Student: What surface of the target does this nanobody cover?

Tutor: The target is a cytosolic protein from Streptococcus, possibly just one domain of it. The nanobody covers a helical face, the strands beside it and a nearby loop.

Student: Here are the sequences, each numbered sequentially rather than by an antibody scheme.

Target: MDITNFIPSQRQAMLERFQQVEALGLGAVRIELKVANPVGIIYECYIMSGENYFSDQAVVSFRILYEKDLDRISLDVVDIPGRSSLSNYLQLLEIFEGLQHYLNREFAKVKNT

Starting nanobody: QVQLQESGGGLVQAGGSLRLSCAASGRTISNYVMGWFRQAPGKEREFVAAISRSGSGTKYVDSVKGRFTISRDNSKNTVYLEMNSLKPEDTAVYYCGAIDPFQSSRFRLDNADYWGQGTQVTVSS

The predicted pose of the binder on its target:
């Protein structure tokens, strides 16, 4: 299974982790698909305060991308200074690092099938 | 596939109220941003209101702010639009739409991935 089919196959697992973000009061995740071609898949996951879900003012964002040269999924962080507490930021980072580890473990199981 | 069916439209006098419902089937709507849109004769479909997956965030077009309220009940797989203080310019076919973040290349409120059939709202003067 290649990366372009793998990431969509993980839709429910990703959504469960995004629901965890909201359940912990850390915000709501707004997702945008930026790239879905042979170069790789990039999702930008914007963390929004609840009432600002539709605004352009994310609290912080995480980028989930495919690194072709390493054949692995990586996590980038785009911090927006002054919009999140350190405690909230560290909890978000733990959740998204856990998602990255999960995705790479599942991809390793299927990428040569 | 999510299938959407609107209901609750009709004829109402100016100043009146209507409540639209959008019942979903096929899949739960808990994973979708839901929206209401409307299309008047001879005009392009326009955004009316949207609600985040949990219901914690809402957005409205300026012309309906304070008069319309969007809500959702994920346990009933249903989205609502409560329309108060209706005006003749609110006359349109109202559509329910579902926005799937995993199918969209960018977040948008001017389109949806799945659409209902629409329900007519007519406000007489």
């Amino acid at each position: 299974m290649d990366i372009t089919n793998f990431i969509p196959s993980q839709r429910q697992a990703m959504l469960e982790r995004f629901q965890q973000v909201e359940a912990l009061g850390l915000g709501a995740v707004r997702i945008e698909l930026k790239v879905a071609n042979p170069v790789g898949i990039i999702y930008e996951c914007y963390i929004m305060s609840g009432e600002n879900y539709f605004s352009d003012q994310a609290v912080v964002s995480f980028r989930i991308l495919y690194e072709k040269d390493l054949d692995r999924i990586s996590l980038d962080v785009v911090d927006i200074p002054g919009r999140s507490s350190l405690s909230n930021y560290l909890q978000l980072l733990e959740i998204f690092e856990g998602l990255q580890h999960y995705l790479n473990r599942e991809f390793a199981k299927v990428k040569n099938t | 596939q999510v299938q959407l069916q609107e209901s609750g439209g009709g004829l109402v006098q100016a100043g009146g109220s209507l409540r639209l419902s959008c019942a979903a089937s096929g899949r739960t709507i808990s994973n979708y941003v839901m929206g209401w849109f409307r299309q008047a004769p001879g005009k392009e479909r326009e955004f009316v209101a949207a609600i985040s997956r949990s219901g914690s965030g809402t957005k409205y077009v300026d012309s309906v702010k304070g008069r319309f309220t969007i809500s959702r009940d994920n346990s009933k797989n249903t989205v609502y639009l409560e329309m108060n203080s209706l005006k003749p310019e609110d006359t349109a076919v109202y559509y329910c739409g579902a926005i799937d973040p995993f199918q969209s290349s960018r977040f948008r409120l001017d389109n949806a991935d799945y659409w209902g059939q629409g329900t007519q709202v007519t406000v007489s003067s």

Tutor: All the structures and binding outcomes we discuss are computed, and none has been measured. Every mutation is in the binder, and each round is compared with the best design so far.

Student: What does P101→L in CDR3 do?

Tutor: It is predicted to be tolerated, with no real gain. Proline and leucine both rest against target I31 on a strand, so either nonpolar side chain seems adequate. The starting design stays.

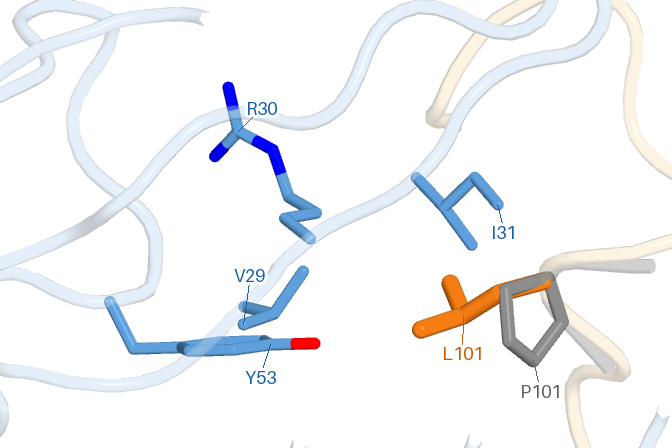
P101→L near target I31, with the old side chain gray, the new one orange and target residues blue, as in every close-up. Each close-up shows one of several predicted models, with close polar atoms joined by dashes; only those that persist from model to model count as bonds in the text.

Student: How about N31→L in CDR1 together with R53→W in CDR2?

Tutor: Predicted binding is improved. Binder N31 touches only target L15, whereas leucine also reaches R11 and F18. Tryptophan keeps the arginine's hydrogen bond to the backbone of target V29 and adds packing against L15, F18 and Q19. Binder V33 loses target Y53, and binder F102 loses target L15. Covering the helix's hydrophobic face probably outweighs those losses, though neither mutation can take sole credit. Both carry forward.

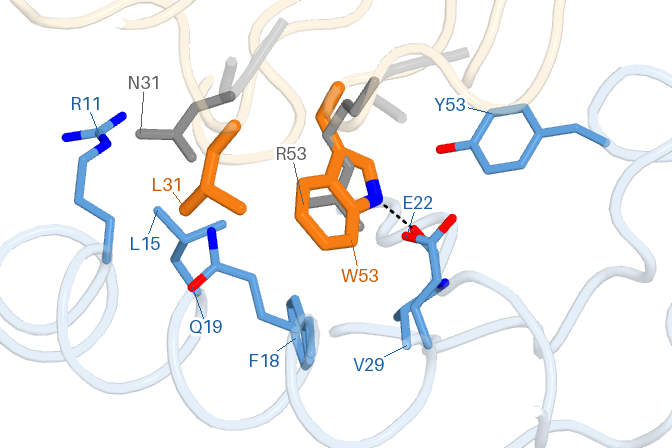
N31→L and R53→W with target R11, L15, F18, Q19 and V29.

Student: And F107→P in CDR3?

Tutor: That is predicted to be severely damaging. The phenylalanine lies against target R30, E32 and F54, spanning strand and loop. Proline makes no lasting contact, and the binder shifts position. Losing the broad ring, constraining the backbone, or both could be responsible. F107 stays.

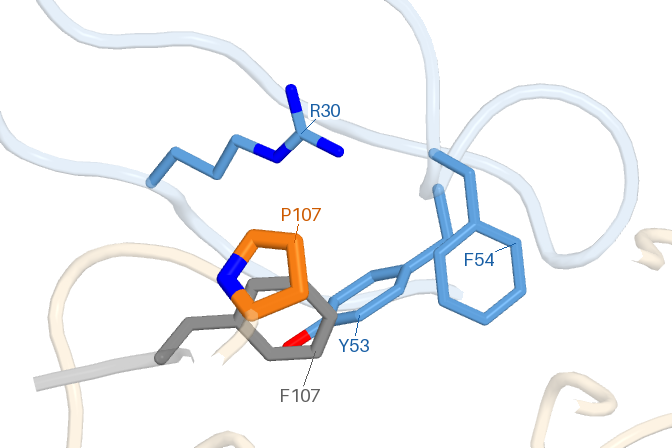
F107→P near target R30, Y53 and F54, with the old binder laid onto the new pose.

Student: What happens with V33→I in CDR1?

Tutor: This is a better predicted binder, and it becomes the best design so far. Both side chains touch target F54, so no new partner explains the gain. Isoleucine keeps valine's branched shape and adds a carbon, which may fit the aromatic ring more snugly.

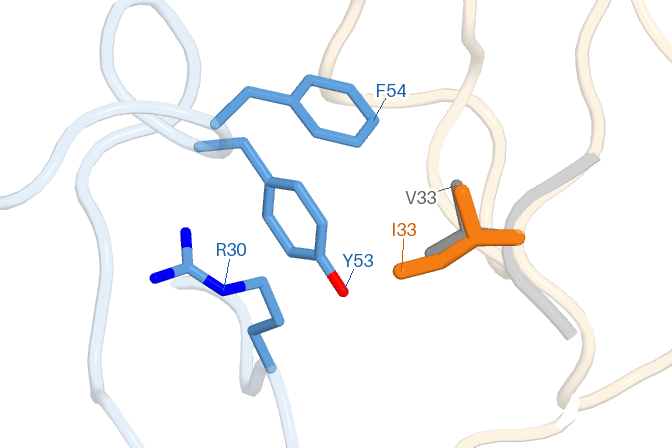
V33→I beside target R30, Y53 and F54.

Student: What about Q103→L in CDR3?

Tutor: Predicted binding is essentially unchanged. Glutamine only grazes target P8 and L33, and leucine only grazes R11 and L33. With so little contact, extra hydrophobicity presumably has little to offer. Q103 remains.

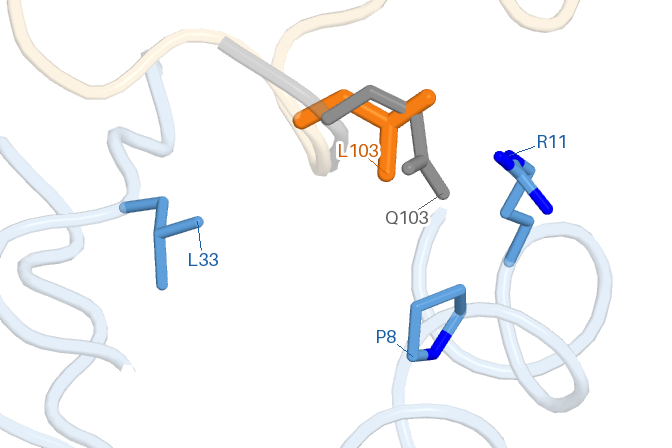
Q103→L near target P8, R11 and L33.

Student: And its neighbour, F102→L?

Tutor: The mutation is predicted to be advantageous and is kept. Leucine touches the same target residues as phenylalanine, namely P8, R11, M14, I31 and Y43, and preserves the backbone hydrogen bond to Y43. Elsewhere, binder L31 favors target F18 over L15, and binder W53 gains target E22. A smaller hydrophobic group between helix and strands may let the other loops settle better.

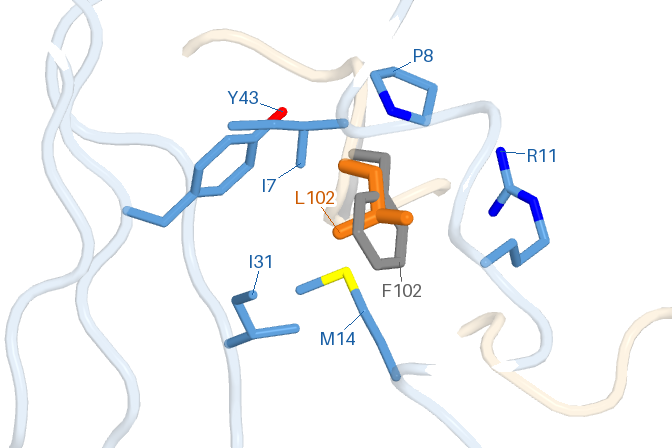
F102→L among target P8, R11, M14, I31 and Y43.

Student: How does L31→I fare?

Tutor: It gives a poorer predicted binder. Leucine contacts target R11 and F18, while isoleucine keeps R11 but trades F18 for L15. The two are equal in size, so shape is the likely cause: branching nearer the backbone may keep isoleucine from reaching F18. Leucine stays.

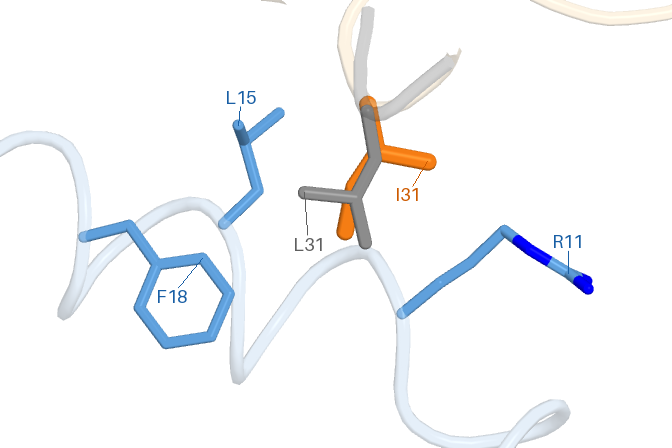
L31→I against target R11, L15 and F18.

Student: What do S56→K in CDR2 and R106→S in CDR3 do together?

Tutor: Predicted binding is reduced. Binder S56 hydrogen-bonds to target E22, and lysine replaces that with packing and a salt bridge. Position 106 merely brushes target L33 as either residue. These contacts don't explain the decline, and either mutation could be responsible, but a new salt bridge clearly doesn't guarantee a gain. Neither is kept.

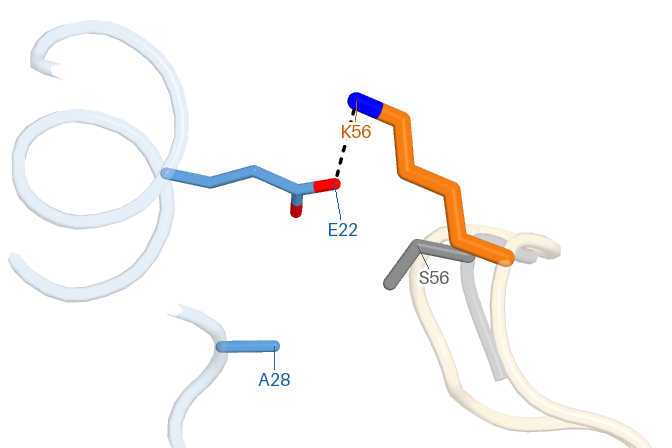
S56→K near target E22 and A28.

Student: And G57→A in CDR2?

Tutor: It is predicted to be tolerated. Glycine hardly touches target G50, Y53 and F54. Alanine's methyl group settles against Y53, while binder Q103 loses its contact with target P8. There seems to be room for a methyl but no net benefit, so glycine remains.

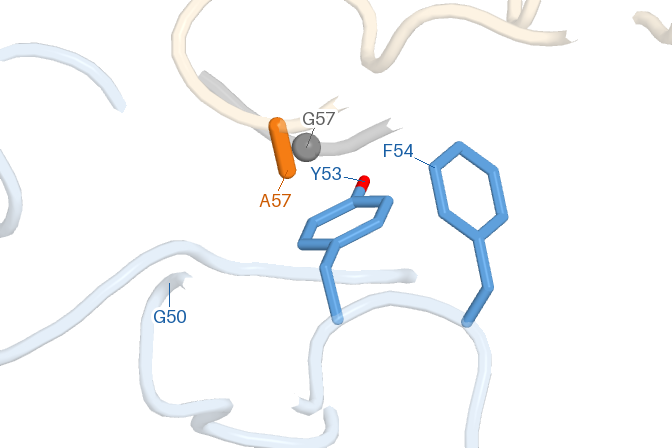
G57→A beside target G50, Y53 and F54.

Student: What about S105→R in CDR3?

Tutor: Predicted binding stays about level. Serine skims target L33 and K34, whereas arginine reaches out to hydrogen-bond with the backbone of target A36. Such a peripheral bond may barely repay the cost of fixing a flexible side chain and displacing water. S105 stays.

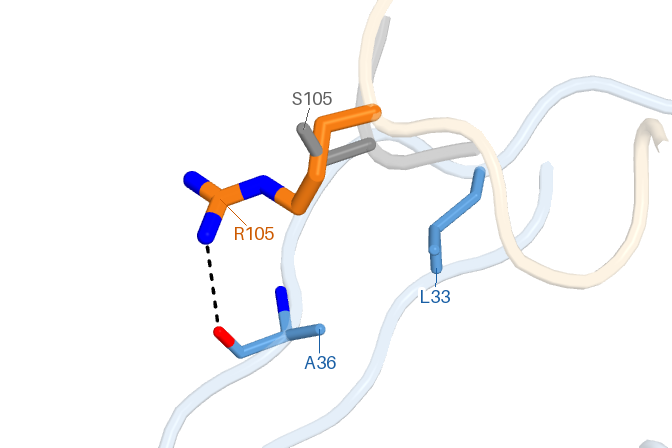
S105→R near target L33 and A36.

Student: Suppose L31→Y is paired with G57→I?

Tutor: The pair makes a much poorer predicted binder and is dropped. Tyrosine leaves target R11 and F18 for Q12 and L15, hydrogen-bonding to Q12. Isoleucine presses on target G50, Y53 and F54, where glycine had little contact. Binder I33 gains target Y53, and binder S104 and F107 form hydrogen bonds to a target strand. However, binder W53 loses target E22, and binder L102 loses target P8 and M14. The added bulk may pull the binder off its fit on the helices, though I can't say which mutation does so.

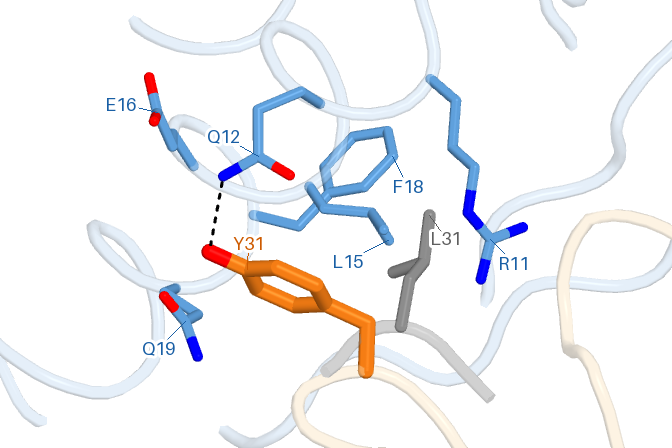
L31→Y with target R11, Q12, L15 and F18.

Student: How does A50→F in CDR2 turn out?

Tutor: Predicted binding hardly moves. Both residues touch target F54, but with phenylalanine present, binder L109 loses F54 and binder F107 loses target R30. The large ring appears to replace its neighbours' packing rather than add to it. Alanine is retained.

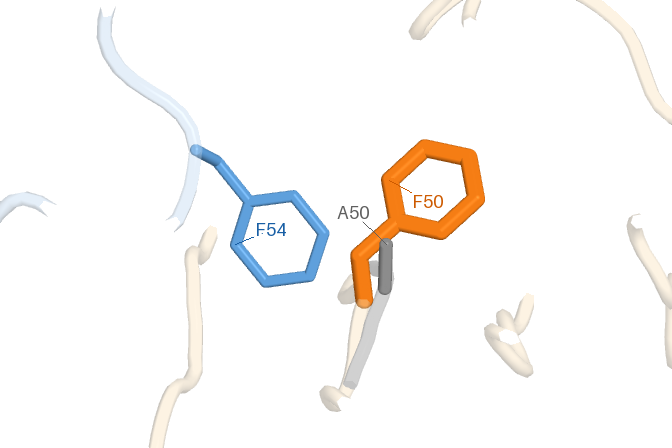
A50→F next to target F54.

Student: And L102→G with S104→R, both in CDR3?

Tutor: Predicted binding is sharply reduced. The variant has no reliable placement on the target, so its contacts can't be read. Binder L102 normally sits among target P8, R11, M14, I31 and Y43, while S104 only brushes target L33. Removing the leucine side chain plausibly leaves a hole, although the arginine may contribute. Both are discarded.

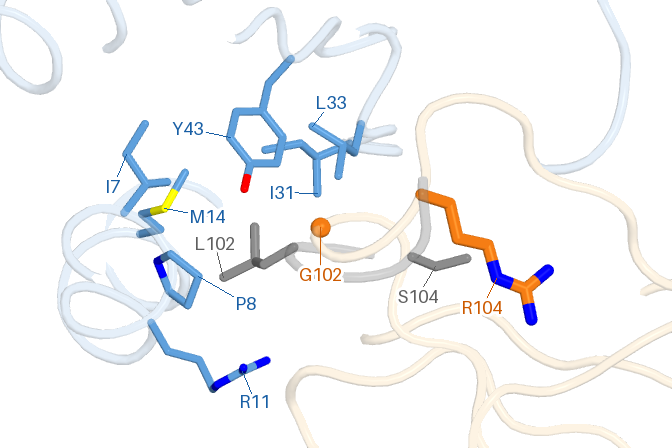
L102→G and S104→R laid onto the earlier design's pose, near target P8, R11, M14, I31, L33 and Y43.

Student: What does S56→D do?

Tutor: It is predicted to be strongly damaging. Serine's hydrogen bond to target E22 gives way to a negative charge close to that glutamate. Binder W53 also loses E22, and binder L31 moves from target F18 to Q12. Repulsion probably unsettles this whole part of the interface. Serine stays.

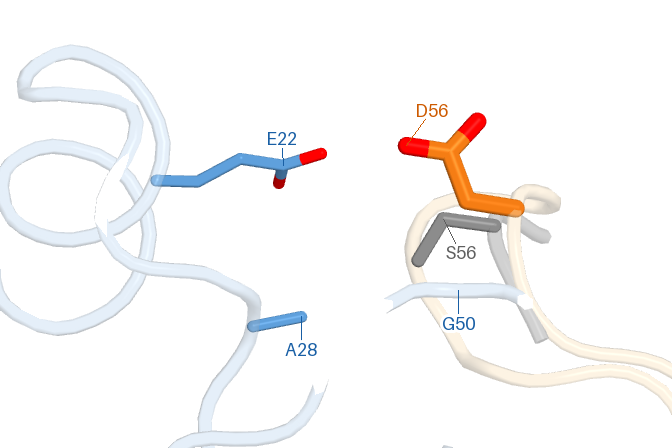
S56→D near target E22, A28 and G50.

Student: What if L31→N and L102→F restore those two starting residues?

Tutor: The result is a poorer predicted binder. Asparagine contacts target R11 and L15, missing the F18 that leucine reaches. Phenylalanine keeps the backbone hydrogen bond to target Y43 but no longer packs against it, and binder W53 loses target E22. This agrees with the earlier preference for leucine at 102, without isolating the effect at 31. Both leucines stay.

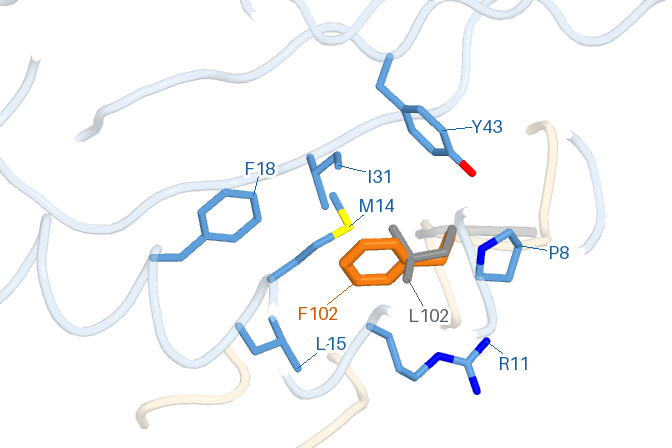
L102→F among target P8, R11, M14, I31 and Y43.

Student: How about I33→P?

Tutor: Predicted binding is greatly reduced. Isoleucine rests on target F54, whereas proline touches target Y53 instead. Binder L31 slides from target R11 and F18 to L15 and Q19, and binder W53 loses target E22, though binder F107 gains target Y53. Proline probably reshapes CDR1 as well as giving up F54. I33 is kept.

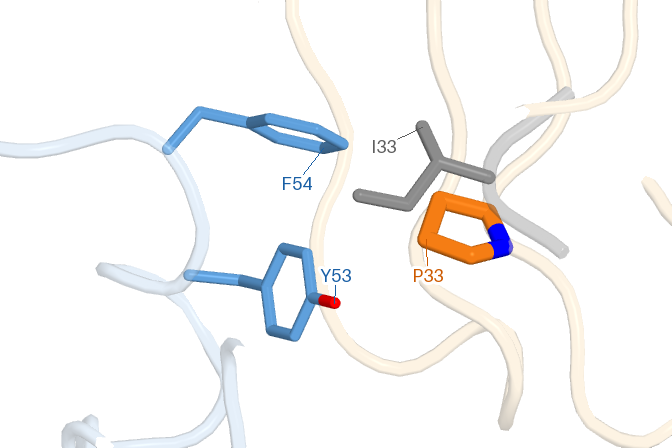
I33→P beside target Y53 and F54.

Student: And L102→R together with S104→N?

Tutor: These are predicted to be highly damaging, and neither carries forward. No trustworthy binding arrangement emerges. Arginine would put a positive charge in leucine's largely hydrophobic site, close to target R11. That seems likelier to matter than replacing the lightly engaged S104, but the two aren't separated here.

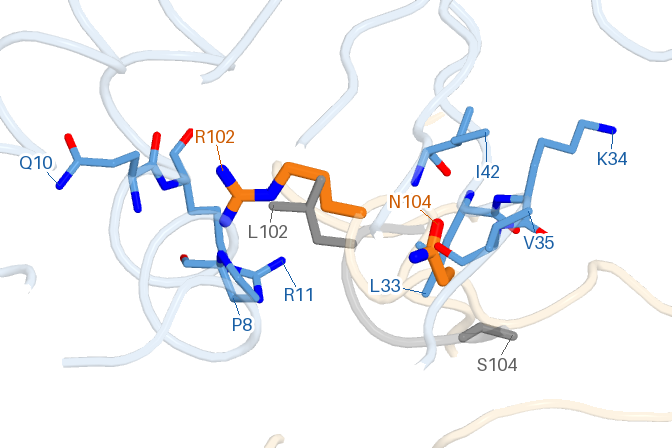
L102→R and S104→N laid onto the earlier design's pose, near target P8, R11 and L33.

Student: What comes of L31→D with W53→I?

Tutor: It is a far poorer predicted binder, with a position on the target too uncertain to interpret. The existing leucine and tryptophan together cover target R11, L15, F18, Q19 and E22. Aspartate brings charge toward a hydrophobic face, while isoleucine is much smaller than tryptophan and has no side-chain hydrogen-bond donor for the backbone of target V29. Either could hurt, and both are dropped.

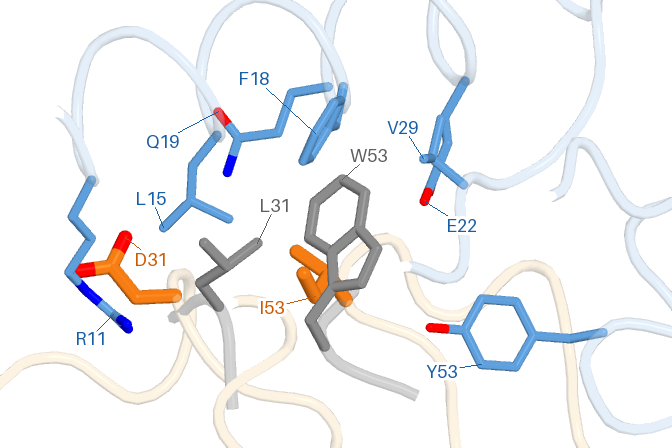
L31→D and W53→I with target R11, L15, F18, Q19, E22 and V29.

Student: What about P101→L combined with L109→I in CDR3?

Tutor: Predicted binding is improved, so both are kept. Position 101 still touches target I31, and 109 still touches target F54. Elsewhere, binder S104 gains a backbone-to-backbone hydrogen bond with target L33, binder I33 gains target Y53, and binder L31 trades target R11 for L15. Binder L102 loses target P8 and M14. CDR3 may be settling closer to the strand. P101→L alone made no difference in the starting design, but the background has changed, so the gain can't be assigned to L109→I.

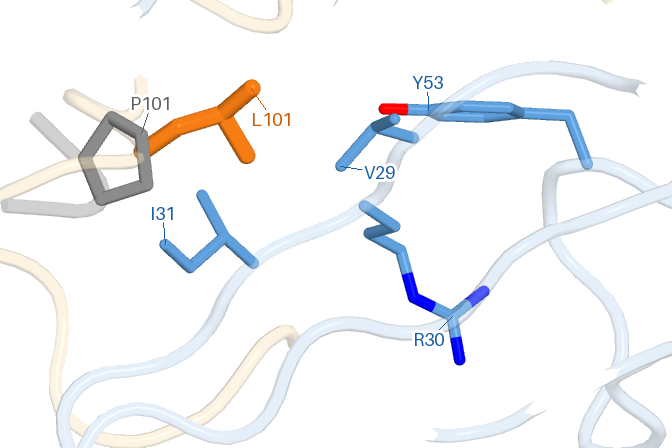
P101→L near target V29, R30, I31 and Y53.

Student: Which design is best overall?

Tutor: The one from that round, a far better predicted binder than the start, with a confidently modelled interface. It carries N31→L, V33→I, R53→W, P101→L, F102→L and L109→I.

Final nanobody: QVQLQESGGGLVQAGGSLRLSCAASGRTISLYIMGWFRQAPGKEREFVAAISWSGSGTKYVDSVKGRFTISRDNSKNTVYLEMNSLKPEDTAVYYCGAIDLLQSSRFRIDNADYWGQGTQVTVSS

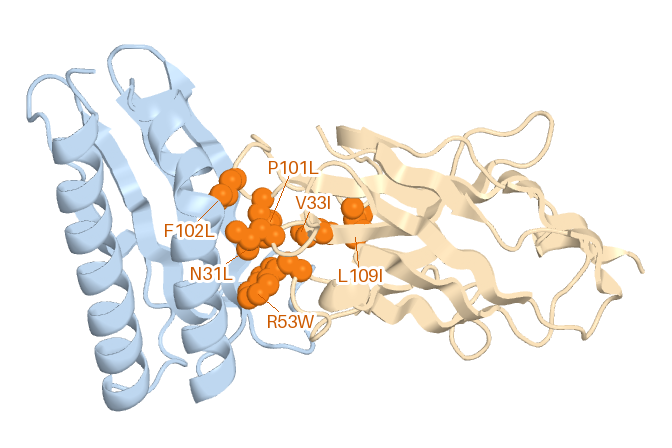
The final complex, with the target pale blue, the binder pale orange and side chains that differ from the start as orange spheres.

Student: So what does this target want from a binder?

Tutor: The predictions favor well-fitted hydrophobic side chains in three areas. On the helical face around target L15 and F18, they favor leucine at binder 31 and tryptophan at 53, which also hydrogen-bonds to the backbone of target V29. Around target I31, they favor a nonpolar residue at 101 and leucine over phenylalanine at 102. Around target F54, they favor isoleucine at 33 and phenylalanine at 107, supported by A50 and I109.

Polar contacts frame this packing. Binder S54 and S56 hydrogen-bond to target E22, binder D100 forms a salt bridge with target R11, and the CDR3 backbone bonds to target E32, L33 and Y43. Of the side chains just named, only S56 is varied in these rounds.

The predictions argue against proline at 33 or 107, isoleucine at 31, and a negative charge beside target E22. Paired mutations also caution against glycine or arginine at 102, tyrosine or aspartate at 31, and shrinking W53. Larger or more hydrophobic side chains at 50, 57, 103 and 105 bring no predicted gain, so favor fit over simply adding contacts.